# Mutating a minibinder against a Streptomyces ANTAR protein

The surface this binder covers, on an ANTAR domain-containing protein from Streptomyces, is made of helices and short adjoining loops, with nonpolar and charged side chains mixed together.

The target sequence: MTSDTRCQAEELQNENAQLKETMRTHAVVDQAVGIILALGQLTPEEGRDVLDGVSETTGIKLRHVSELIVDWARTGQLCSDIRTALDHQLTQHAPPAPAGE

The starting binder, a helical miniprotein of 86 residues: MRSIREEIFDIAITTAERIARELKASEDARDREELRERLRYVGYYVFFQLTGGDYELAHRLISEFVRRAPESGGEDLRAFIRRLAQ

Predicted starting complex, target first:
Amino acid sequence: MTSDTRCQAEELQNENAQLKETMRTHAVVDQAVGIILALGQLTPEEGRDVLDGVSETTGIKLRHVSELIVDWARTGQLCSDIRTALDHQLTQHAPPAPAGE
Amino acid sequence: MRSIREEIFDIAITTAERIARELKASEDARDREELRERLRYVGYYVFFQLTGGDYELAHRLISEFVRRAPESGGEDLRAFIRRLAQ
């Protein structure tokens, strides 16, 4: 049992390192989707559509847009062109001005 | 006047807590799976911020929060984090 545990720990360390790299590759997009879901009260599919729309509108690659949005949530700073595109996409998917207009 | 960072973070926390309550209340397996997915996305952002960018720890924390949500029924996310960080 103990010898199996030590060998298993080495295998887990290798798999852990590979898992970390995979998670880094996908993590920034997933974080940006999470921010968008919260802001727009959207589904994950809709949040991804918002990200895709910002990327298409600005011409900036999806992963870089995601990095900028995550940085915005961390710092409060976002380029006005990107912020405008984001607000536009949220409006297209988002519900609403408050009821009772 | 709140900063944009604080506003986004508060919205994310409130959303995650609401989803967790809906998850406990849901009895439809398809709805529960959709709610878990939404909770993972929003929660990952929250925990990533709280851990200072430790994506592995953030992933573990949200996995634990999602796992407990059907039983806890909307546990305060900040209390959850404080308890696990001890």
């Amino acid at each position: 049992m103990t010898s199996d545990t030590r060998c298993q720990a080495e295998e887990l360390q290798n798999e852990n390192a590979q898992l970390k790299e995979t998670m880094r590759t996908h993590a920034v997009v997933d974080q940006a989707v999470g921010i968008i879901l919260a802001l727009g009260q959207l589904t994950p599919e809709e949040g991804r559509d918002v990200l895709d729309g910002v990327s298409e509108t600005t011409g900036i690659k999806l992963r870089h847009v995601s990095e900028l949005i995550v940085d915005w949530a961390r710092t409060g700073q976002l380029c006005s062109d990107i912020r405008t595109a984001l607000d536009h996409q949220l409006t297209q998917h988002a519900p609403p001005a408050p009821a009772g207009e | 006047m709140r900063s944009i960072r604080e506003e986004i973070f508060d919205i994310a926390i409130t959303t995650a807590e609401r989803i967790a309550r809906e998850l406990k209340a849901s009895e439809d397996a398809r709805d529960r799976e959709e709610l878990r997915e939404r909770l993972r996305y929003v929660g990952y952002y929250v925990f990533f911020q709280l851990t200072g960018g430790d994506y592995e720890l953030a992933h573990r924390l949200i996995s634990e929060f999602v796992r407990r949500a059907p039983e806890s029924g909307g546990e305060d996310l900040r209390a959850f984090i404080r308890r696990l960080a001890q």

Every structure and binding change here comes from computer prediction, with nothing measured in the lab. Each variant is built on and compared with the template, the best design so far. At first that is the starting binder, which has no reliably predicted placement on the target.

1. What happens with leucine in place of Thr15 and aspartate in place of Tyr55? These positions lie in the binder's first and third helices, with no contacts that can be assigned. Predicted affinity decreases. The variant has no trustworthy placement either, leaving no structural explanation.

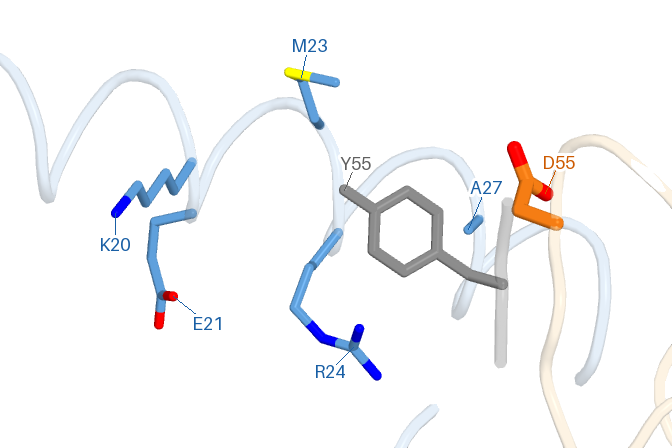
Aspartate (orange) in place of Tyr55 (gray), with target residues in blue, including Met23, Arg24 and Ala27. These views use one predicted model apiece and draw its polar contacts as dashes; some don't hold up in repeat predictions, and the text doesn't count them.

2. How does the second helix take glutamate in place of Tyr41 and tryptophan in place of Gln49? Neither original residue has a dependable partner on the target. The pair lowers predicted affinity. Docking remains uncertain, and the two effects cannot be separated.

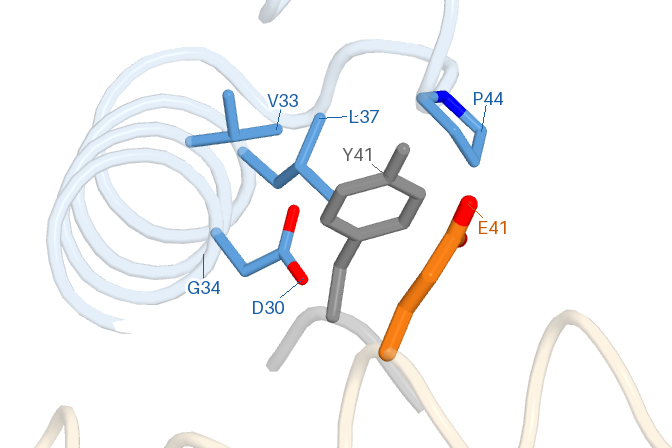
Glutamate in place of Tyr41, shown with the target's Asp30, Val33, Leu37 and Pro44.

3. What about leucine in place of Ala12, phenylalanine in place of Val42 and phenylalanine in place of Tyr55? There is one mutation in each helix, all at positions with unknown contacts. Again, predicted affinity decreases. The added hydrophobicity brings no definite binding mode.

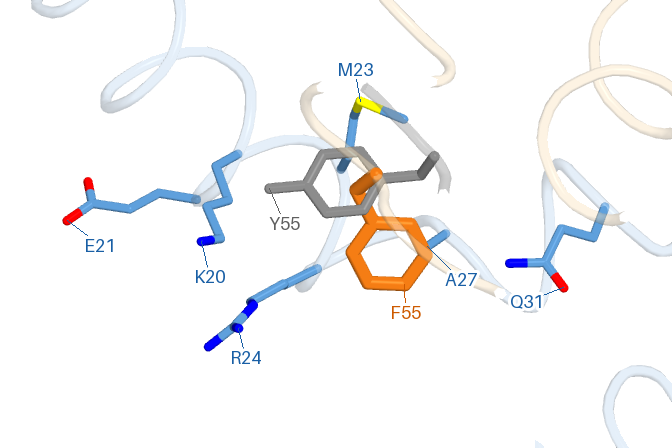
Phenylalanine in place of Tyr55, shown with the target's Met23, Arg24, Ala27 and Gln31.

4. Does leucine in place of Phe48 make a difference? The original ring, in the second helix, has no established contact. Predicted affinity is essentially unchanged. With the binder's position still unresolved, this says little about what the site prefers.

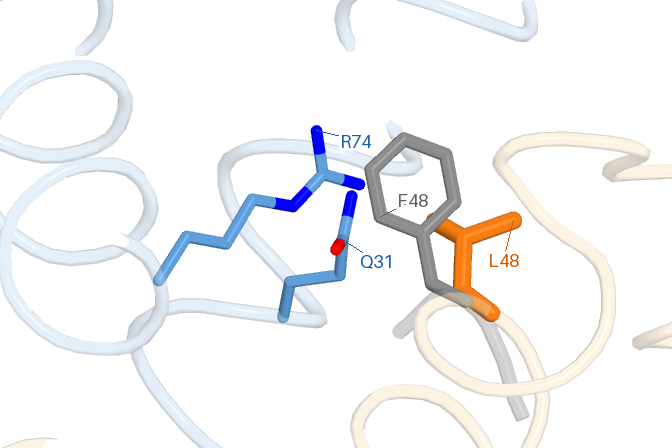
Leucine in place of Phe48, shown with the target's Gln31 and Arg74.

5. What comes of aspartate in place of Tyr45 and arginine in place of Glu56? Neither starting residue, in the second and third helices respectively, can be tied to a target partner. The result is a decrease in predicted affinity. No credible docking emerges to explain it.

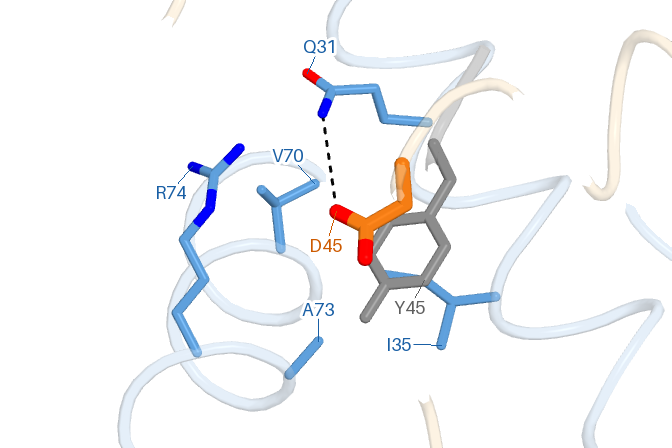
Aspartate in place of Tyr45, shown with the target's Gln31, Ile35, Ala73 and Arg74.

6. What does glutamate in place of Gln49 do? The glutamine, in the second helix, has no identifiable partner. Predicted affinity increases sharply, and this variant becomes the template. The binder now has a defined position, with Glu49 forming a salt bridge to the target's Arg74. Glutamate is nearly the same shape as glutamine, so its negative charge is probably what anchors the helix.

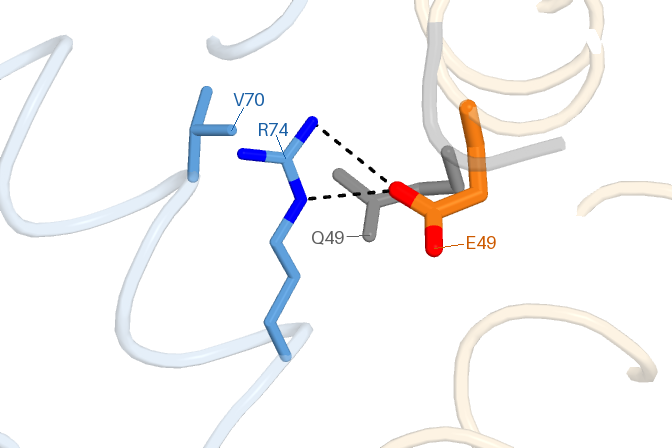
Glutamate in place of Gln49, shown with the target's Val70 and Arg74.

7. How do leucine in place of Ile11 and glutamate in place of Arg38 fare? Ile11, in the first helix, rests on the target's Ala38, while Arg38, in the second, lies against the target's Pro44. Predicted affinity decreases. Both contacts survive, Leu11 also reaches the target's Leu39, and the binder's Ile4 meets the target's Trp72, so the contacts do not account for the decline.

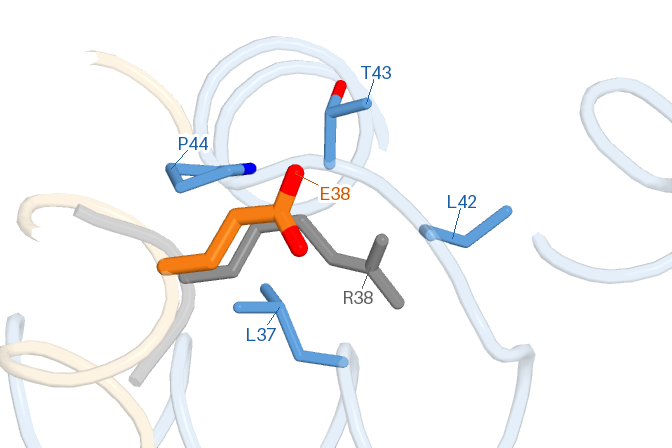
Glutamate in place of Arg38, shown with the target's Leu37, Thr43 and Pro44.

8. What follows from alanine in place of Arg38, serine in place of Tyr44 and methionine in place of Phe48? Along the second helix, Arg38 touches the target's Pro44, Tyr44 its Asp30 and Gln31, and Phe48 its Ala27 and Gln31. There is a large increase in predicted affinity, and all three join the template. The new residues keep those partners except Ala27. The binder's Glu34 now meets the target's Thr43 and Pro44, and its Glu37 forms a salt bridge with the target's Arg48. Slimmer side chains may let the helix settle closer, though no single mutation can take the credit.

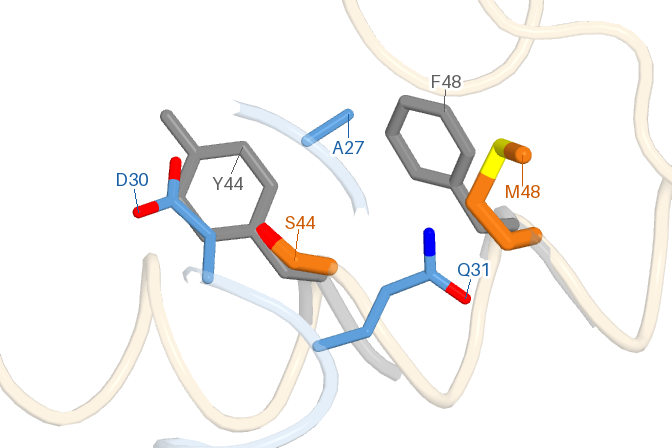
Serine in place of Tyr44 and methionine in place of Phe48, shown with the target's Ala27, Asp30 and Gln31.

9. What is the effect of lysine in place of Arg5 and isoleucine in place of Tyr55? Arg5, early in the first helix, lies against the target's Arg74, and Tyr55 covers the target's Met23 and Ala27. Predicted affinity holds about steady, and the template stays. Lys5 touches the target's Ala73 and Arg74, while Ile55 only grazes its Arg24. The tyrosine's packing may be dispensable, or small gains and losses may cancel.

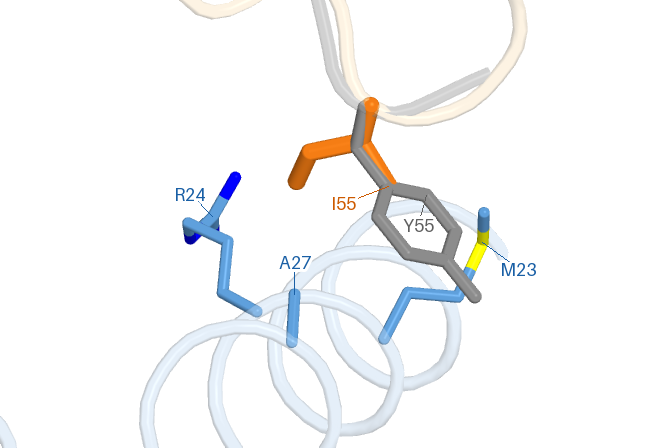
Isoleucine in place of Tyr55, shown with the target's Met23, Arg24 and Ala27.

10. How does the binder respond to proline in place of Ala38 and asparagine in place of Tyr41? The alanine touches the target's Pro44. The tyrosine spreads across the target's Asp30, Val33, Leu37, Pro44 and Arg48, hydrogen bonding to that arginine. Predicted affinity decreases steeply. Pro38 keeps its contact, but Asn41 manages only a hydrogen bond to the target's Asp30 and packing against its Val33. The binder's Thr15 and Glu34 lose contacts too. Either the missing ring or proline's tendency to distort a helix could be responsible.

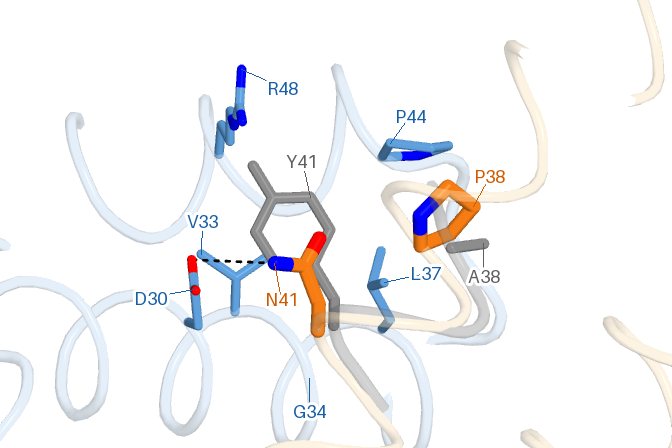
Asparagine in place of Tyr41 and proline in place of Ala38, shown with the target's Asp30, Val33, Leu37, Pro44 and Arg48.

11. What about leucine in place of Arg5 and histidine in place of Ala12? Both sit in the first helix, Arg5 against the target's Arg74 and Ala12 just brushing the target's Ala38. A large decrease in predicted affinity follows. Leu5 makes only glancing contact, and His12 presses on the target's Ile35 and Ala38. The binder's Ile8 leaves the target's Trp72, and its Thr15 and Arg18 lose hydrogen bonds to the target's Gln41. The rigid ring may displace the helix, although Leu5 could share the blame.

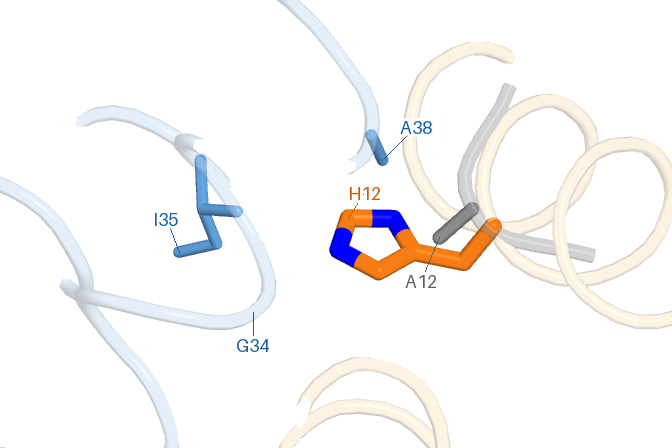
Histidine in place of Ala12, shown with the target's Gly34, Ile35 and Ala38.

12. And valine in place of Ile11 with tyrosine in place of Ala12? Both originals face the target's Ala38, the isoleucine firmly and the alanine lightly. Predicted affinity decreases markedly. Val11 has no lasting contact, while Tyr12 lies on the target's Ile35, Ala38 and Leu39. The binder's Ile4, Ile8 and Thr15 all lose interactions, suggesting that the ring props the first helix away while the shorter valine fails to reach.

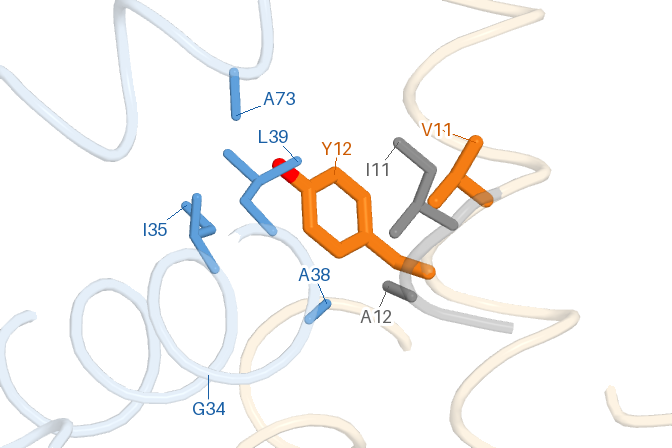
Tyrosine in place of Ala12 and valine in place of Ile11, shown with the target's Ile35, Ala38 and Leu39.

13. What do isoleucine in place of Tyr55 and glutamate in place of Ser72 do together? In the third helix, Tyr55 contacts the target's Met23 and Ala27, while Ser72 makes no regular contact. Predicted affinity increases, and both mutations enter the template. Ile55 touches only the target's Ala27, Glu72 stays clear of the interface, and the binder's Glu34 and Tyr45 give up some packing. The contacts do not explain the gain. Ile55 brought no benefit alongside Lys5, so Glu72 may help indirectly, but it is never tested alone.

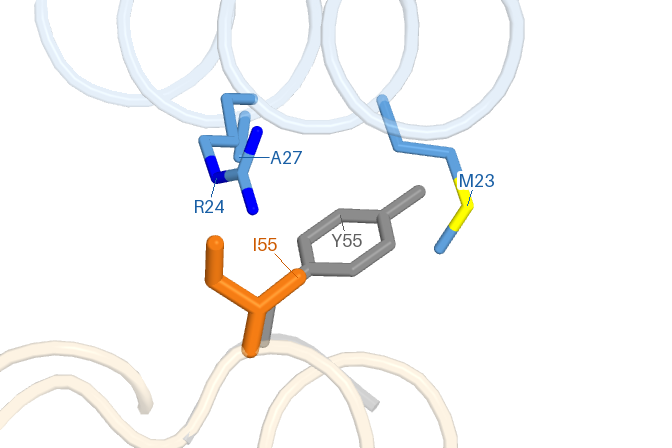
Isoleucine in place of Tyr55, shown with the target's Met23, Arg24 and Ala27.

14. What happens with alanine in place of Ile8 and alanine in place of Glu34? Ile8, in the first helix, nestles against the target's Trp72 and Ala73, and Glu34, in the second, against its Pro44. Predicted affinity decreases heavily. The binder no longer has a reliable placement. Trimming both side chains probably removes support at separate ends of the interface, though their shares are unknown.

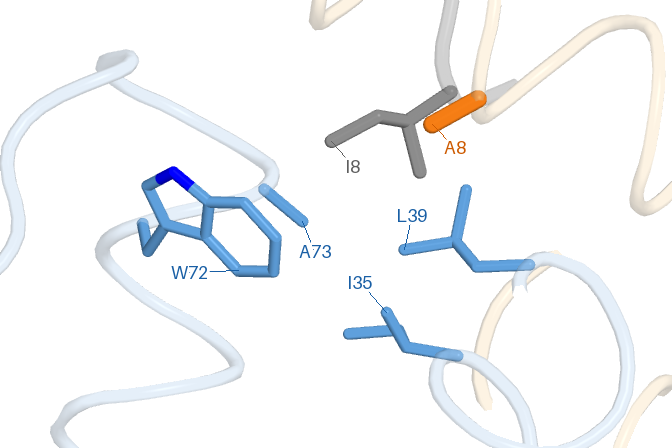
Alanine in place of Ile8, shown with the target's Ile35, Leu39, Trp72 and Ala73.

15. How do histidine in place of Arg5 and phenylalanine in place of Glu34 compare with the template? Arg5 lies against the target's Arg74, bringing like charges close, and Glu34 rests on the target's Pro44. They produce a large decrease in predicted affinity. His5 still touches that arginine and hydrogen bonds to the backbone of the target's Ala73. Phe34 hardly reaches the proline, and the binder's Tyr41 stops packing against the target's Arg48. Any relief of repulsion may be outweighed by a poorer fit around position 34.

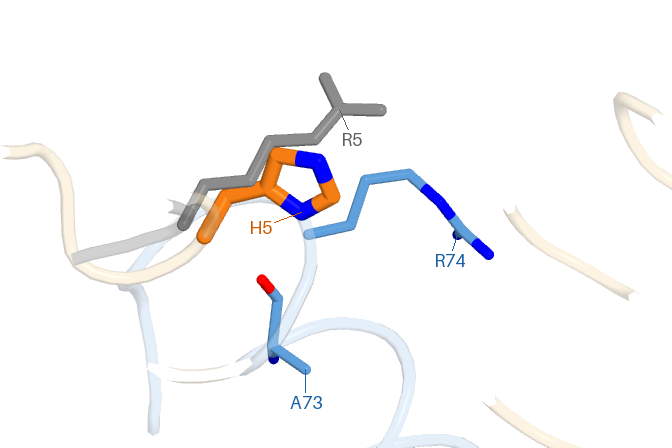
Histidine in place of Arg5, shown with the target's Ala73 and Arg74.

16. What results from tryptophan in place of Ile11 and methionine in place of Ala12? Ile11 sits on the target's Ala38, which Ala12 only skims. Predicted affinity barely moves, and neither is kept. Trp11 covers the target's Ala38 and Leu39, and Met12 its Gly34 and Ile35. The binder's Ile8 loses the target's Trp72, and the hydrogen bonds to the target's Gln41 disappear. New packing plausibly offsets these losses, with flexible methionine perhaps easier to accommodate than a ring at position 12.

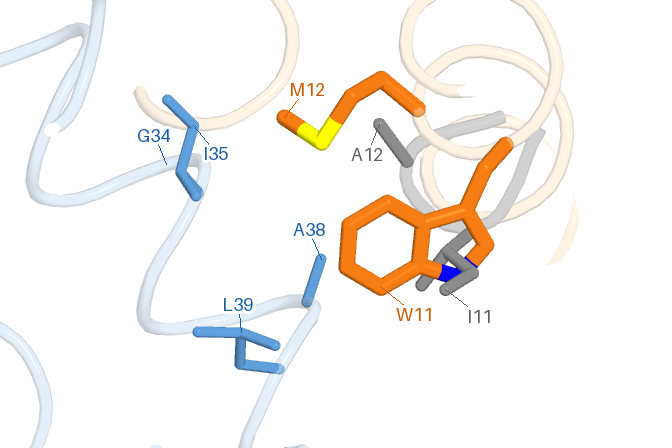
Tryptophan in place of Ile11 and methionine in place of Ala12, shown with the target's Gly34, Ile35, Ala38 and Leu39.

17. What about leucine in place of Ala12 and threonine in place of Tyr45? The alanine lightly touches the target's Ala38, and the tyrosine lies against its Ile35 and Ala73. Predicted affinity is about the same, so the template stands. Leu12 makes only faint contacts, while Thr45 keeps the target's Ile35 and hydrogen bonds to its Gln31 backbone. The first helix again loses its links to the target's Gln41 and the packing of Ile8, against the target's Trp72. In apparent compensation, the binder's Arg5 gains hydrogen bonds to the backbone of the target's Trp72 and Ala73.

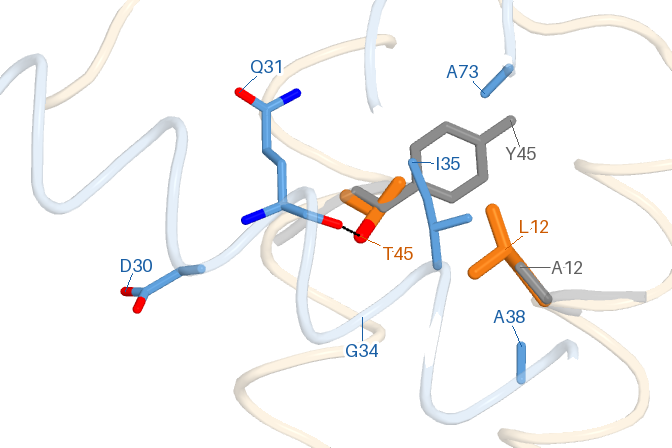
Threonine in place of Tyr45 and leucine in place of Ala12, shown with the target's Gln31, Gly34, Ile35, Ala38 and Ala73.

18. How does the second helix handle serine in place of Asp31, tryptophan in place of Tyr41 and histidine in place of Met48? Asp31 has no steady partner, Tyr41 spans the target's patch from Asp30 to Arg48, and Met48 touches the target's Gln31. Predicted affinity decreases. Ser31 stays out of contact, and His48 keeps the glutamine. Trp41 retains most of the packing and hydrogen bonds to the target's Asp30, but loses its Arg48. The hydrogen bonds to the target's Gln41 also go. The larger ring may fit less well, though it is not the only change.

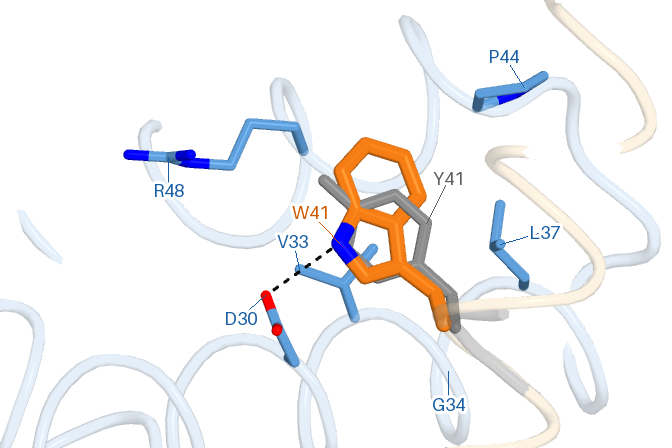
Tryptophan in place of Tyr41, shown with the target's Asp30, Val33, Leu37, Pro44 and Arg48.

19. What do arginine in place of Tyr41 and alanine in place of Glu49 bring? Tyr41 covers the patch around the target's Val33 and Leu37 and hydrogen bonds to its Arg48, while Glu49 pairs with the target's Arg74. The decrease in predicted affinity is large. No dependable docking remains. Losing the salt bridge could be enough, and a positive charge near the target's Arg48 may add to the damage.

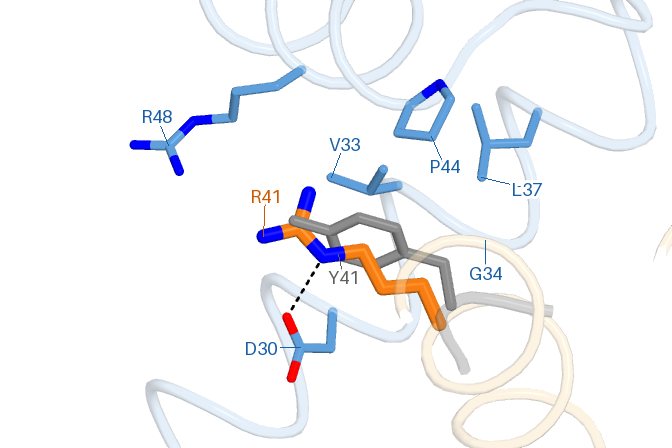
Arginine in place of Tyr41, shown with the target's Asp30, Val33, Leu37, Pro44 and Arg48.

The best design overall is variant 13, with a confidently modelled interface and much higher predicted affinity than the start. It carries Ala38, Ser44, Met48, Glu49, Ile55 and Glu72.

Its sequence: MRSIREEIFDIAITTAERIARELKASEDARDREELREALRYVGSYVFMELTGGDIELAHRLISEFVRRAPEEGGEDLRAFIRRLAQ

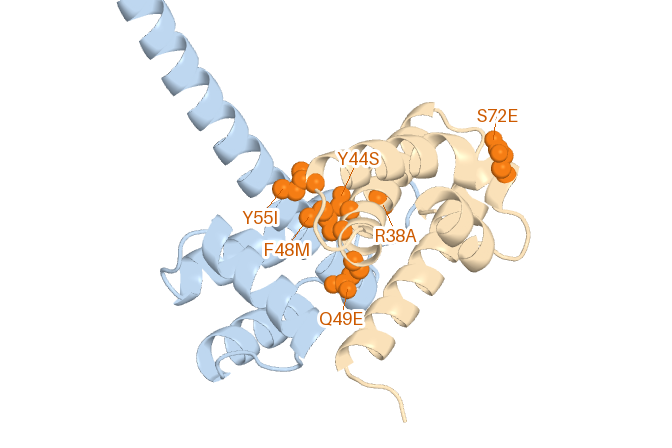
The final complex, with the target pale blue, the binder pale orange and side chains that differ from the start as orange spheres.

The predictions favor a binder anchored by its second helix. The clearest preference is glutamate at position 49, facing the target's Arg74. Tyrosine at 41 suits the target's Val33, Leu37 and Pro44 while hydrogen bonding to its Arg48, and every variant replacing it fares worse, always alongside other mutations. The binder's Glu37 and Arg40 complement the target's Arg48 and Asp30. Small residues at binder positions 38 and 44, with methionine at 48, are favored as a group.

Around that core, the predictions favor keeping the binder's Ile8 against the target's Trp72 and Ala73, Glu34 against its Pro44, and a sizable hydrophobic residue at 11 over its Ala38. Hydrogen bonds from the binder's Thr15 and Arg18 to the target's Gln41 appear replaceable by other contacts. On the evidence of combined mutations, the things to avoid are rings at binder positions 12 and 34, proline at 38, and trimming Ile8 and Glu34 together.